A binder for this site on the dienelactone hydrolase domain-containing protein from Streptomyces faces a mixed chemical problem. Aromatic and aliphatic side chains lie among acidic, basic and polar ones, so covering the nonpolar surface risks stripping water from charged groups without offering them a partner. The binder considered here is a nanobody. All structures are modelled, and every judgement of binding rests on a prediction about the interface, not on a measurement.

The target sequence is: MSNLVSVSGRWMRLSEGPDVYVATPSERAPVATVVVGMELFGVTPWVQKVCERLAAAGYAAVAPDFYWRQARRADLGYDDHGRKEGFRLLGHLTREGVVADTEAALSAGVALGAGPARAFIGFSLGGHLGILAATRLRLDTVISCYGGWTLDGGIPLAEPEPPLTPMGAAAIAQHNTMLLGIVGGQDFLISADEWQRLGQRLQQAGVRHELIDYPQAEHGFLCEDRPQSHDVKASDAAWQQMLKALAQLPHGG

The starting nanobody is: EVQLVESGGGLVQPGGSLRLSCAASGFEIQLYLMYWVRQAPGKGLEWVSEIVPMSDRTKYADSVEGRFTISRDNAKNTLYLQMNSLRPEDTAVYYCAKDDLLFTRKGLDYISRGQGTLVTVSS

Predicted complex (target, then binder):
Amino acid sequence: MSNLVSVSGRWMRLSEGPDVYVATPSERAPVATVVVGMELFGVTPWVQKVCERLAAAGYAAVAPDFYWRQARRADLGYDDHGRKEGFRLLGHLTREGVVADTEAALSAGVALGAGPARAFIGFSLGGHLGILAATRLRLDTVISCYGGWTLDGGIPLAEPEPPLTPMGAAAIAQHNTMLLGIVGGQDFLISADEWQRLGQRLQQAGVRHELIDYPQAEHGFLCEDRPQSHDVKASDAAWQQMLKALAQLPHGG
Amino acid sequence: EVQLVESGGGLVQPGGSLRLSCAASGFEIQLYLMYWVRQAPGKGLEWVSEIVPMSDRTKYADSVEGRFTISRDNAKNTLYLQMNSLRPEDTAVYYCAKDDLLFTRKGLDYISRGQGTLVTVSS
């Protein structure tokens, strides 16, 4: 990626919906919409950089402010206060709201000139949101980076039952979604057992998928703004795989 | 202010049982990686067990697996360690600890812990 091609994003207010952080290529129509699923901490500067990186790669990147019904444009610190507030805001999310906000983000990408292909890339909380969205919406590609609680309870969005039931997985397969799952091998939030059961559920449902484990990486290893979590080598490798998956999106007609 | 107050230690015979409690304040224990660690006389700090935030997943040191059980009560904001089949080697000051790092495990130098409670296993 060249520093000579700089892409800046901006916030957009959607009518009766979330604010979205958007970034688009400067010199061509975006090939597809990529919804970017935020972490617990909101659409932080790091999430905004992810959007800009995707735009530099030719996509309309759209990160919805999923917390908007409670607090617009939350940008929480990576500390005890931010963790507490993030979990409070997470507690107000609903499955219906996540789906609606994802639809709004997809529509915004089309309005910004993107072709019809639809992708979702999510990180931590956003990884869960992407899989949830894929059970309800037709998405061509879903990339879940260290997303969890899709098979087990433990967060409000996974109650009364997690989103990746046999029926949820069947819906993903029926949509012909390609699912790329990425996890760190040292991640204590996403257990090896949950990861294995995710693969089994996807295989049994006939979902096109690839699951990649980076053995030394921890939870949040892609986030450059958290040096204790960030793993440069694993992050670079993961980005290569994510961009490869996006390059396989159907080109619109 | 973050505070961790351990209790439930004491003198017990080999093969006996104790339940340790850790009352936490200033934070919600369900949102953190929580530990029990111990320090035997003349030794360094040893990790004993942990419980994952927002889940019931647990891990144990090999020396205590099958004998000790970590748990938490989110409503009381209290962490527990049930210790069964105690051995003289389990004699230590036991500390309840909170991980200070954001969702990552980077060693015992990055924890907050209480004052501890002494467990003595002796005939």

Residues are numbered sequentially along each chain, not by an antibody scheme. In the starting model, Phe103 of the binder's CDR3 loop rests against target Leu40, Arg83, Phe87, Leu189 and His219, while CDR1 and CDR2 both reach target Phe87 and Phe188. Each step makes replacements in the parent sequence, the best design up to that point.

The first step changes Lys106 to Glu in CDR3, and computed binding goes down sharply. The lysine forms a salt bridge with target Glu218 and a hydrogen bond to the backbone of target Gln228. The variant has no reliable pose, but a carboxylate here would plausibly turn attraction to Glu218 into repulsion. The parent sequence stands.

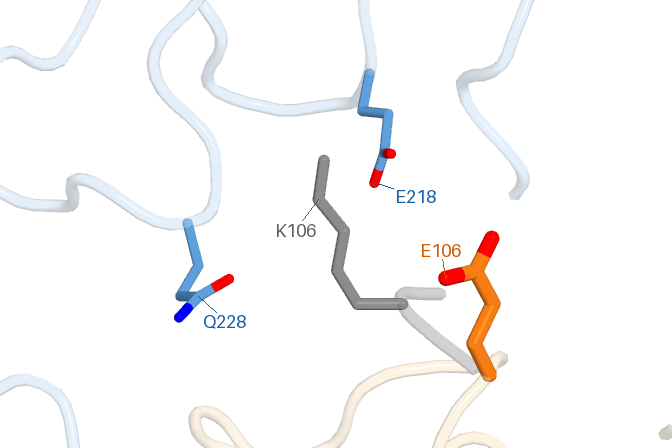
Lys106 to Glu, overlaid on the parent's pose, with the old side chain in gray, the new one in orange, and target Glu218 and Gln228 in blue. Here and below, any dashes link polar atoms that lie close in one sampled model; some don't hold up in repeat predictions, and the text doesn't count them.

Step two, Val52 to Ile in CDR2, comes out behind in the prediction and is dropped. The valine only grazes target Phe188 and Leu189. With the variant's placement uncertain, the contacts do not explain the loss.

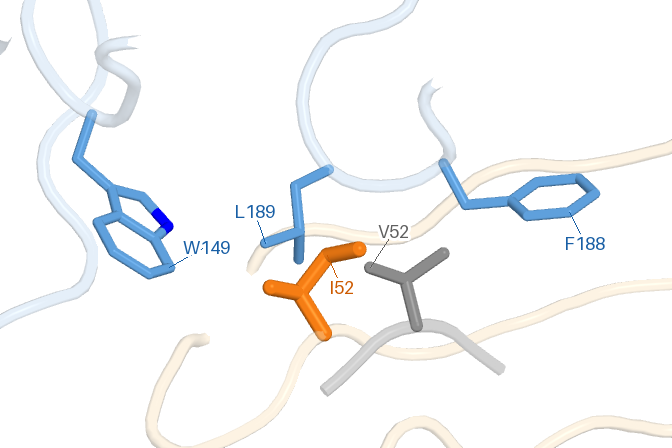
Val52 to Ile, near target Trp149, Phe188 and Leu189.

Step three, Tyr110 to Arg in CDR3, is predicted to destabilize the complex. The tyrosine makes only glancing contact with target Gln228, and the arginine variant cannot be placed with confidence, so the cause is unclear. Tyrosine stays.

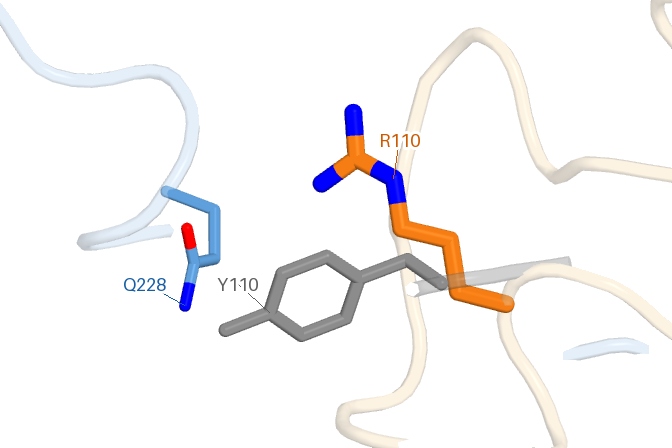
Tyr110 to Arg, overlaid on the parent's pose beside target Gln228.

In step four, Lys106 to Arg brings a predicted loss and is not kept. The positive charge survives, yet no dependable pose emerges. The broad guanidinium group may fit less well than lysine's compact ammonium between target Glu218 and the Gln228 backbone.

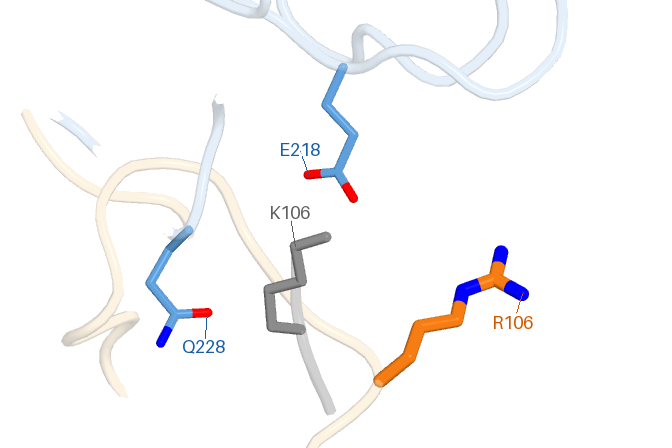
Lys106 to Arg, overlaid on the parent's pose beside target Glu218 and Gln228.

Step five combines Lys106 to Ala with Tyr110 to Leu, and the pair ranks worse. Alanine cannot form the salt bridge to target Glu218, which is a likely cost, but the pose is uncertain and the two effects cannot be separated. Neither replacement is retained.

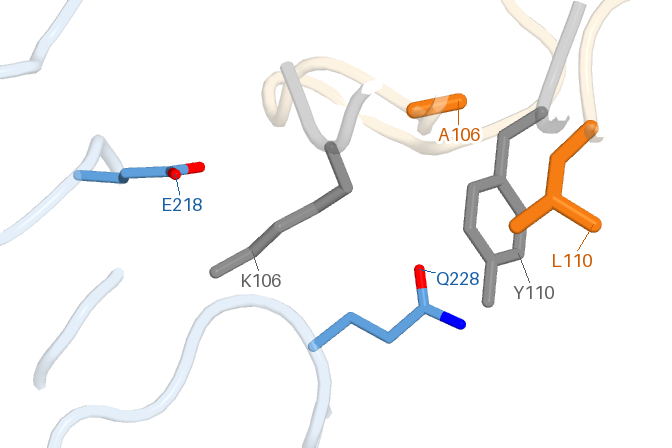
Lys106 to Ala and Tyr110 to Leu, with target Glu218 and Gln228.

Step six changes Phe103 to Tyr and Thr104 to Ser in CDR3, for a large predicted loss. In the parent sequence, the phenyl ring lies among mostly nonpolar target side chains and the threonine hydrogen-bonds to target Glu218. A ring hydroxyl might be costly to bury there, although no trustworthy pose is available to show this. Both replacements are discarded.

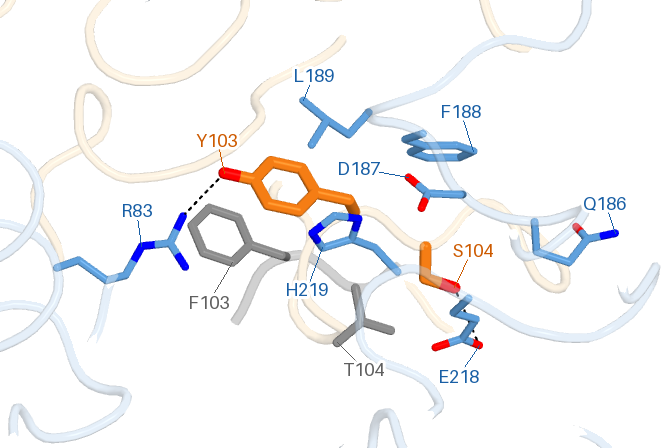
Phe103 to Tyr and Thr104 to Ser, with target residues including Arg83, Phe188, Leu189, Glu218 and His219.

Step seven makes Thr104 to Ser alone, and computed binding goes down, leaving the parent sequence unchanged. Serine keeps a hydroxyl that could reach target Glu218, but the pose becomes uncertain, so threonine's methyl group may help with packing or loop shape. The milder loss suggests that Tyr103 adds a penalty in the double replacement.

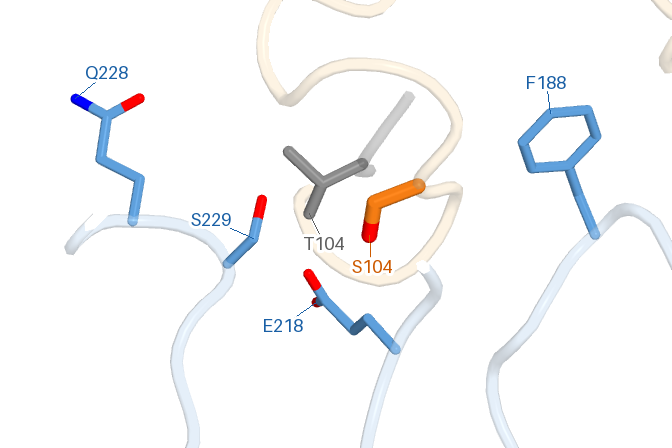
Thr104 to Ser, with target Phe188, Glu218, Gln228 and Ser229.

Step eight, Pro53 to Leu in CDR2, is predicted to stabilize the complex. Proline lies against target Phe188 and Leu189; leucine keeps these contacts and extends to target Phe87, probably covering the hydrophobic patch more fully. Elsewhere, binder Met54 gains contact with target Trp149, while binder Leu101 loses its backbone hydrogen bond to target Arg83. Leu53 enters the parent sequence.

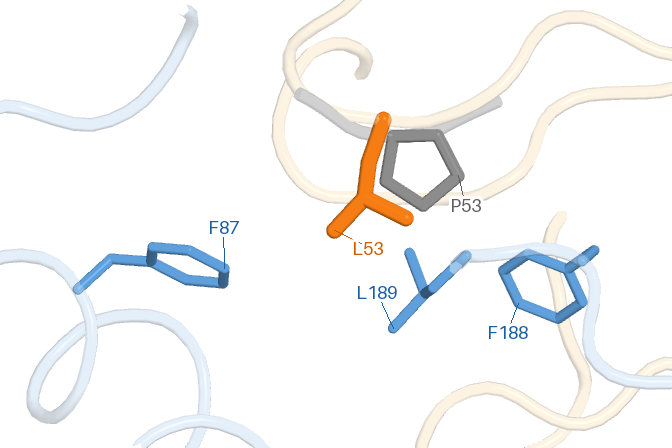
Pro53 to Leu, with target Phe87, Phe188 and Leu189.

Step nine changes the neighbouring Met54 to Gly, which ranks far worse and is set aside. The methionine packs against target Trp149 and also makes a backbone hydrogen bond to it. The variant has no well-defined pose, plausibly because glycine removes the packing surface and loosens the loop.

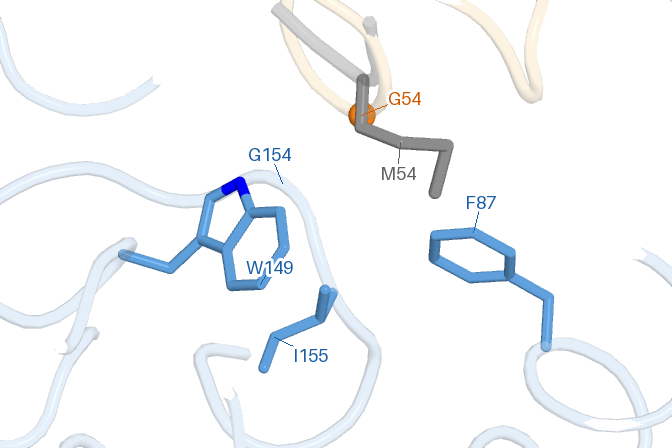
Met54 to Gly, with target Phe87, Trp149, Gly154 and Ile155.

With Lys106 to Tyr in step ten, computed binding falls steeply. In the current parent's model the lysine simply rests against target Glu218, so a broken salt bridge is not a sufficient explanation. The variant cannot be positioned reliably, but a bulky, neutral ring may suit this acidic spot less well than a flexible cation. Lysine remains.

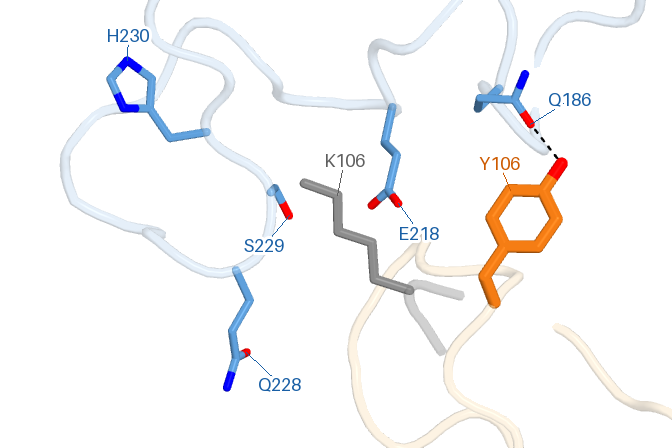
Lys106 to Tyr, with target Gln186, Glu218, Gln228, Ser229 and His230.

Step eleven, Thr104 to Phe, comes out far behind in the prediction and is rejected. The threonine now only brushes target Phe188, Glu218, Gln228 and Ser229. The space among them is probably too small for a phenyl ring, though the variant gives no secure pose in which to check.

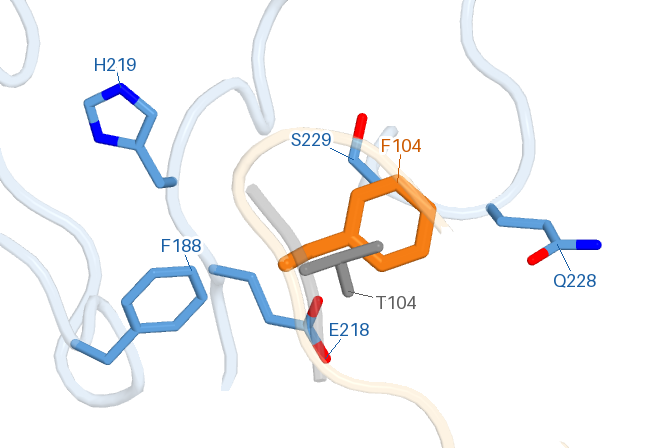
Thr104 to Phe, with target Phe188, Glu218, His219, Gln228 and Ser229.

Step twelve repeats Val52 to Ile, now beside Leu53, and predicted binding is essentially unchanged. Isoleucine makes fuller contact with target Phe188, but binder Phe103 loses its own contact with that ring, and binder Glu28 gains a salt bridge to target Lys84. These shifts may cancel, and valine is kept. The contrast with step two suggests that a replacement's cost depends on its neighbours.

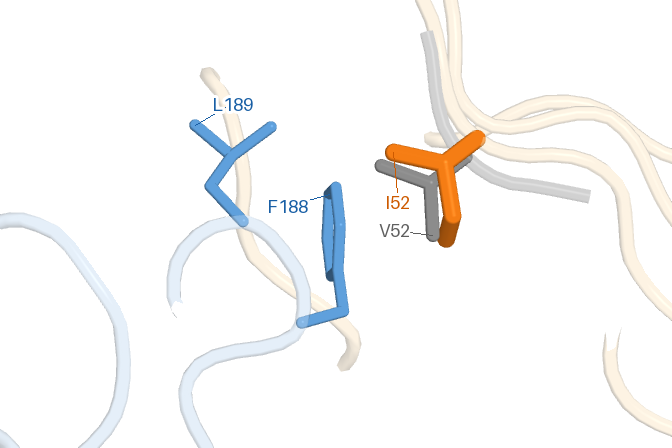
Val52 to Ile, with target Phe188 and Leu189.

Step thirteen, Lys98 to Ser at the base of CDR3, is predicted to destabilize the complex greatly. The lysine forms a salt bridge with target Asp80, which a short, neutral serine cannot reproduce. That may explain the loss, although the uncertain pose leaves room for an effect on loop structure. The parent sequence keeps Lys98.

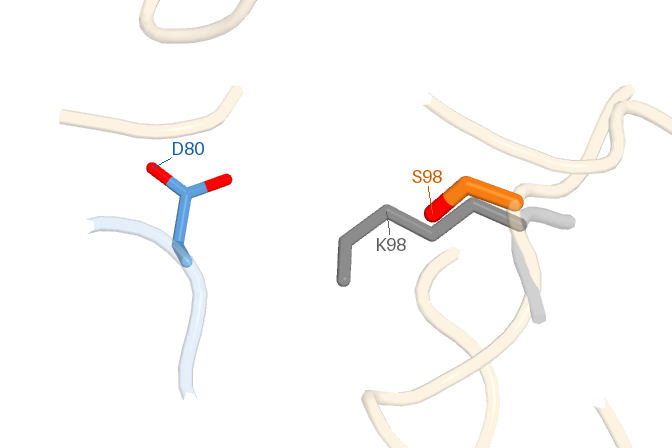
Lys98 to Ser, with target Asp80.

Step fourteen pairs Leu33 to Ile in CDR1 with Met54 to Leu in CDR2, and ranks worse. Position 33 still touches target Phe188, whereas Leu54 lies against target Phe87 and lacks methionine's packing and backbone hydrogen bond with target Trp149. This points tentatively to position 54, but neither replacement is tested alone, and neither is carried forward.

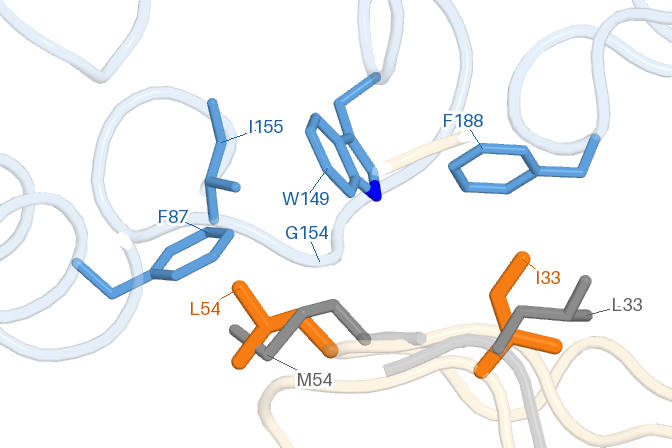
Leu33 to Ile and Met54 to Leu, with target Phe87, Trp149, Gly154, Ile155 and Phe188.

Step fifteen, Ile29 to Leu in CDR1, gives a large predicted gain. Neither side chain contacts the target consistently, so the effect is presumably indirect, perhaps through the seating of the loops. Binder Met54 gains contact with target Ile155, Leu101 recovers its backbone hydrogen bond to target Arg83, and Lys106 recovers its salt bridge to target Glu218. Against this, binder Lys98 and Asp99 lose salt bridges to target Asp80 and Arg83, respectively, and binder Phe103 loses contact with target Phe188. This exchange does not readily explain the size of the gain. Leu29 joins the parent sequence.

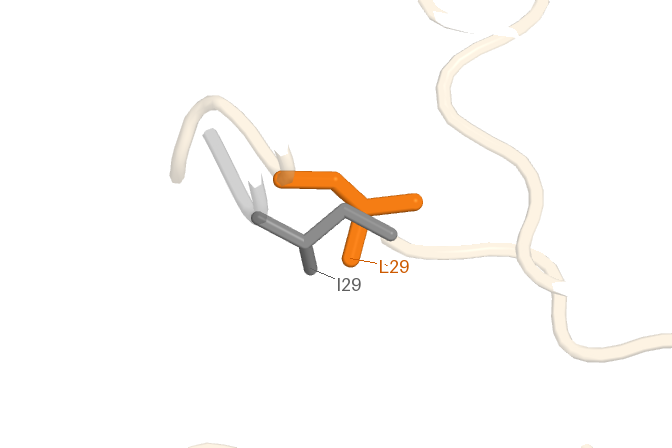
Ile29 to Leu, with no target residue close enough to be drawn.

Step sixteen makes Asp99 to Asn and Thr104 to Val in CDR3, and computed binding goes up. Position 99 has no persistent target contact before or after. Valine, similar to threonine in shape but nonpolar, settles against target Glu218, Gln228 and Ser229, which threonine only skims. A small, β-branched side chain would fit all the results at position 104, although the gain cannot be assigned to either replacement alone. Both are kept.

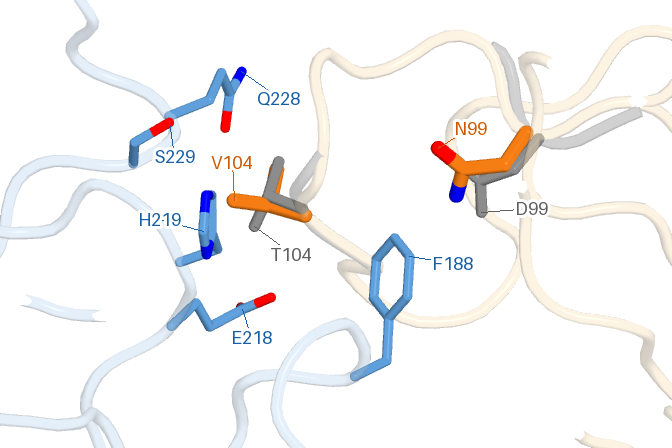
Asp99 to Asn and Thr104 to Val, with target Phe188, Glu218, His219, Gln228 and Ser229.

The best design overall carries Ile29 to Leu, Pro53 to Leu, Asp99 to Asn and Thr104 to Val. It comes out far ahead of the start in the prediction, with a confidently modelled interface in which binder Lys98 again pairs with target Asp80.

Its sequence is: EVQLVESGGGLVQPGGSLRLSCAASGFELQLYLMYWVRQAPGKGLEWVSEIVLMSDRTKYADSVEGRFTISRDNAKNTLYLQMNSLRPEDTAVYYCAKNDLLFVRKGLDYISRGQGTLVTVSS

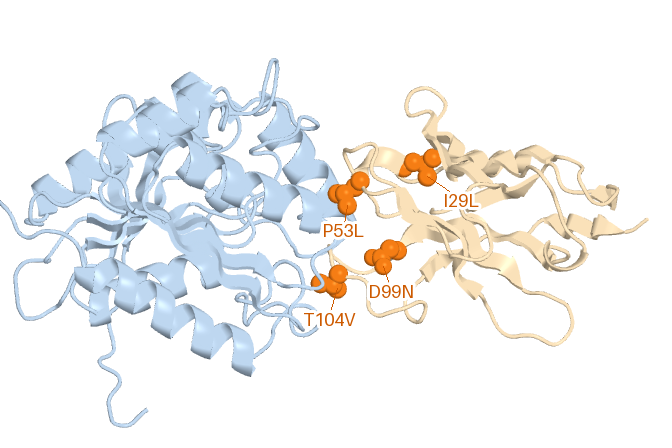
The final complex, with the target in pale blue, the binder in pale orange and the side chains that differ from the start as orange spheres.

For this target, the predictions favor a hydrophobic centre flanked by matched charges. Binder Leu53 spans target Phe87, Phe188 and Leu189, the long, flexible Met54 reaches target Trp149 and Ile155, and Phe103 sets a nonpolar ring among target Leu40, Phe41, Phe87, Leu189 and His219. Binder Leu31, Tyr32, Arg57, Leu101, Leu102 and Arg105 also contribute contacts, though their alternatives are untested. Lysines are preferred at binder positions 98 and 106, opposite target Asp80 and Glu218. Position 104 is best served by a small, β-branched residue, with valine favored in the company of Asn99, and leucine is favored at 29 despite making no steady contact.

The predictions argue against reversing or removing the charge at 106, or even substituting arginine, and against serine at 98, glycine at 54, arginine at 110, and either serine or a bulky ring at 104. With less certainty, because each appears only in a pair, they also disfavor tyrosine at 103 and leucine at 54.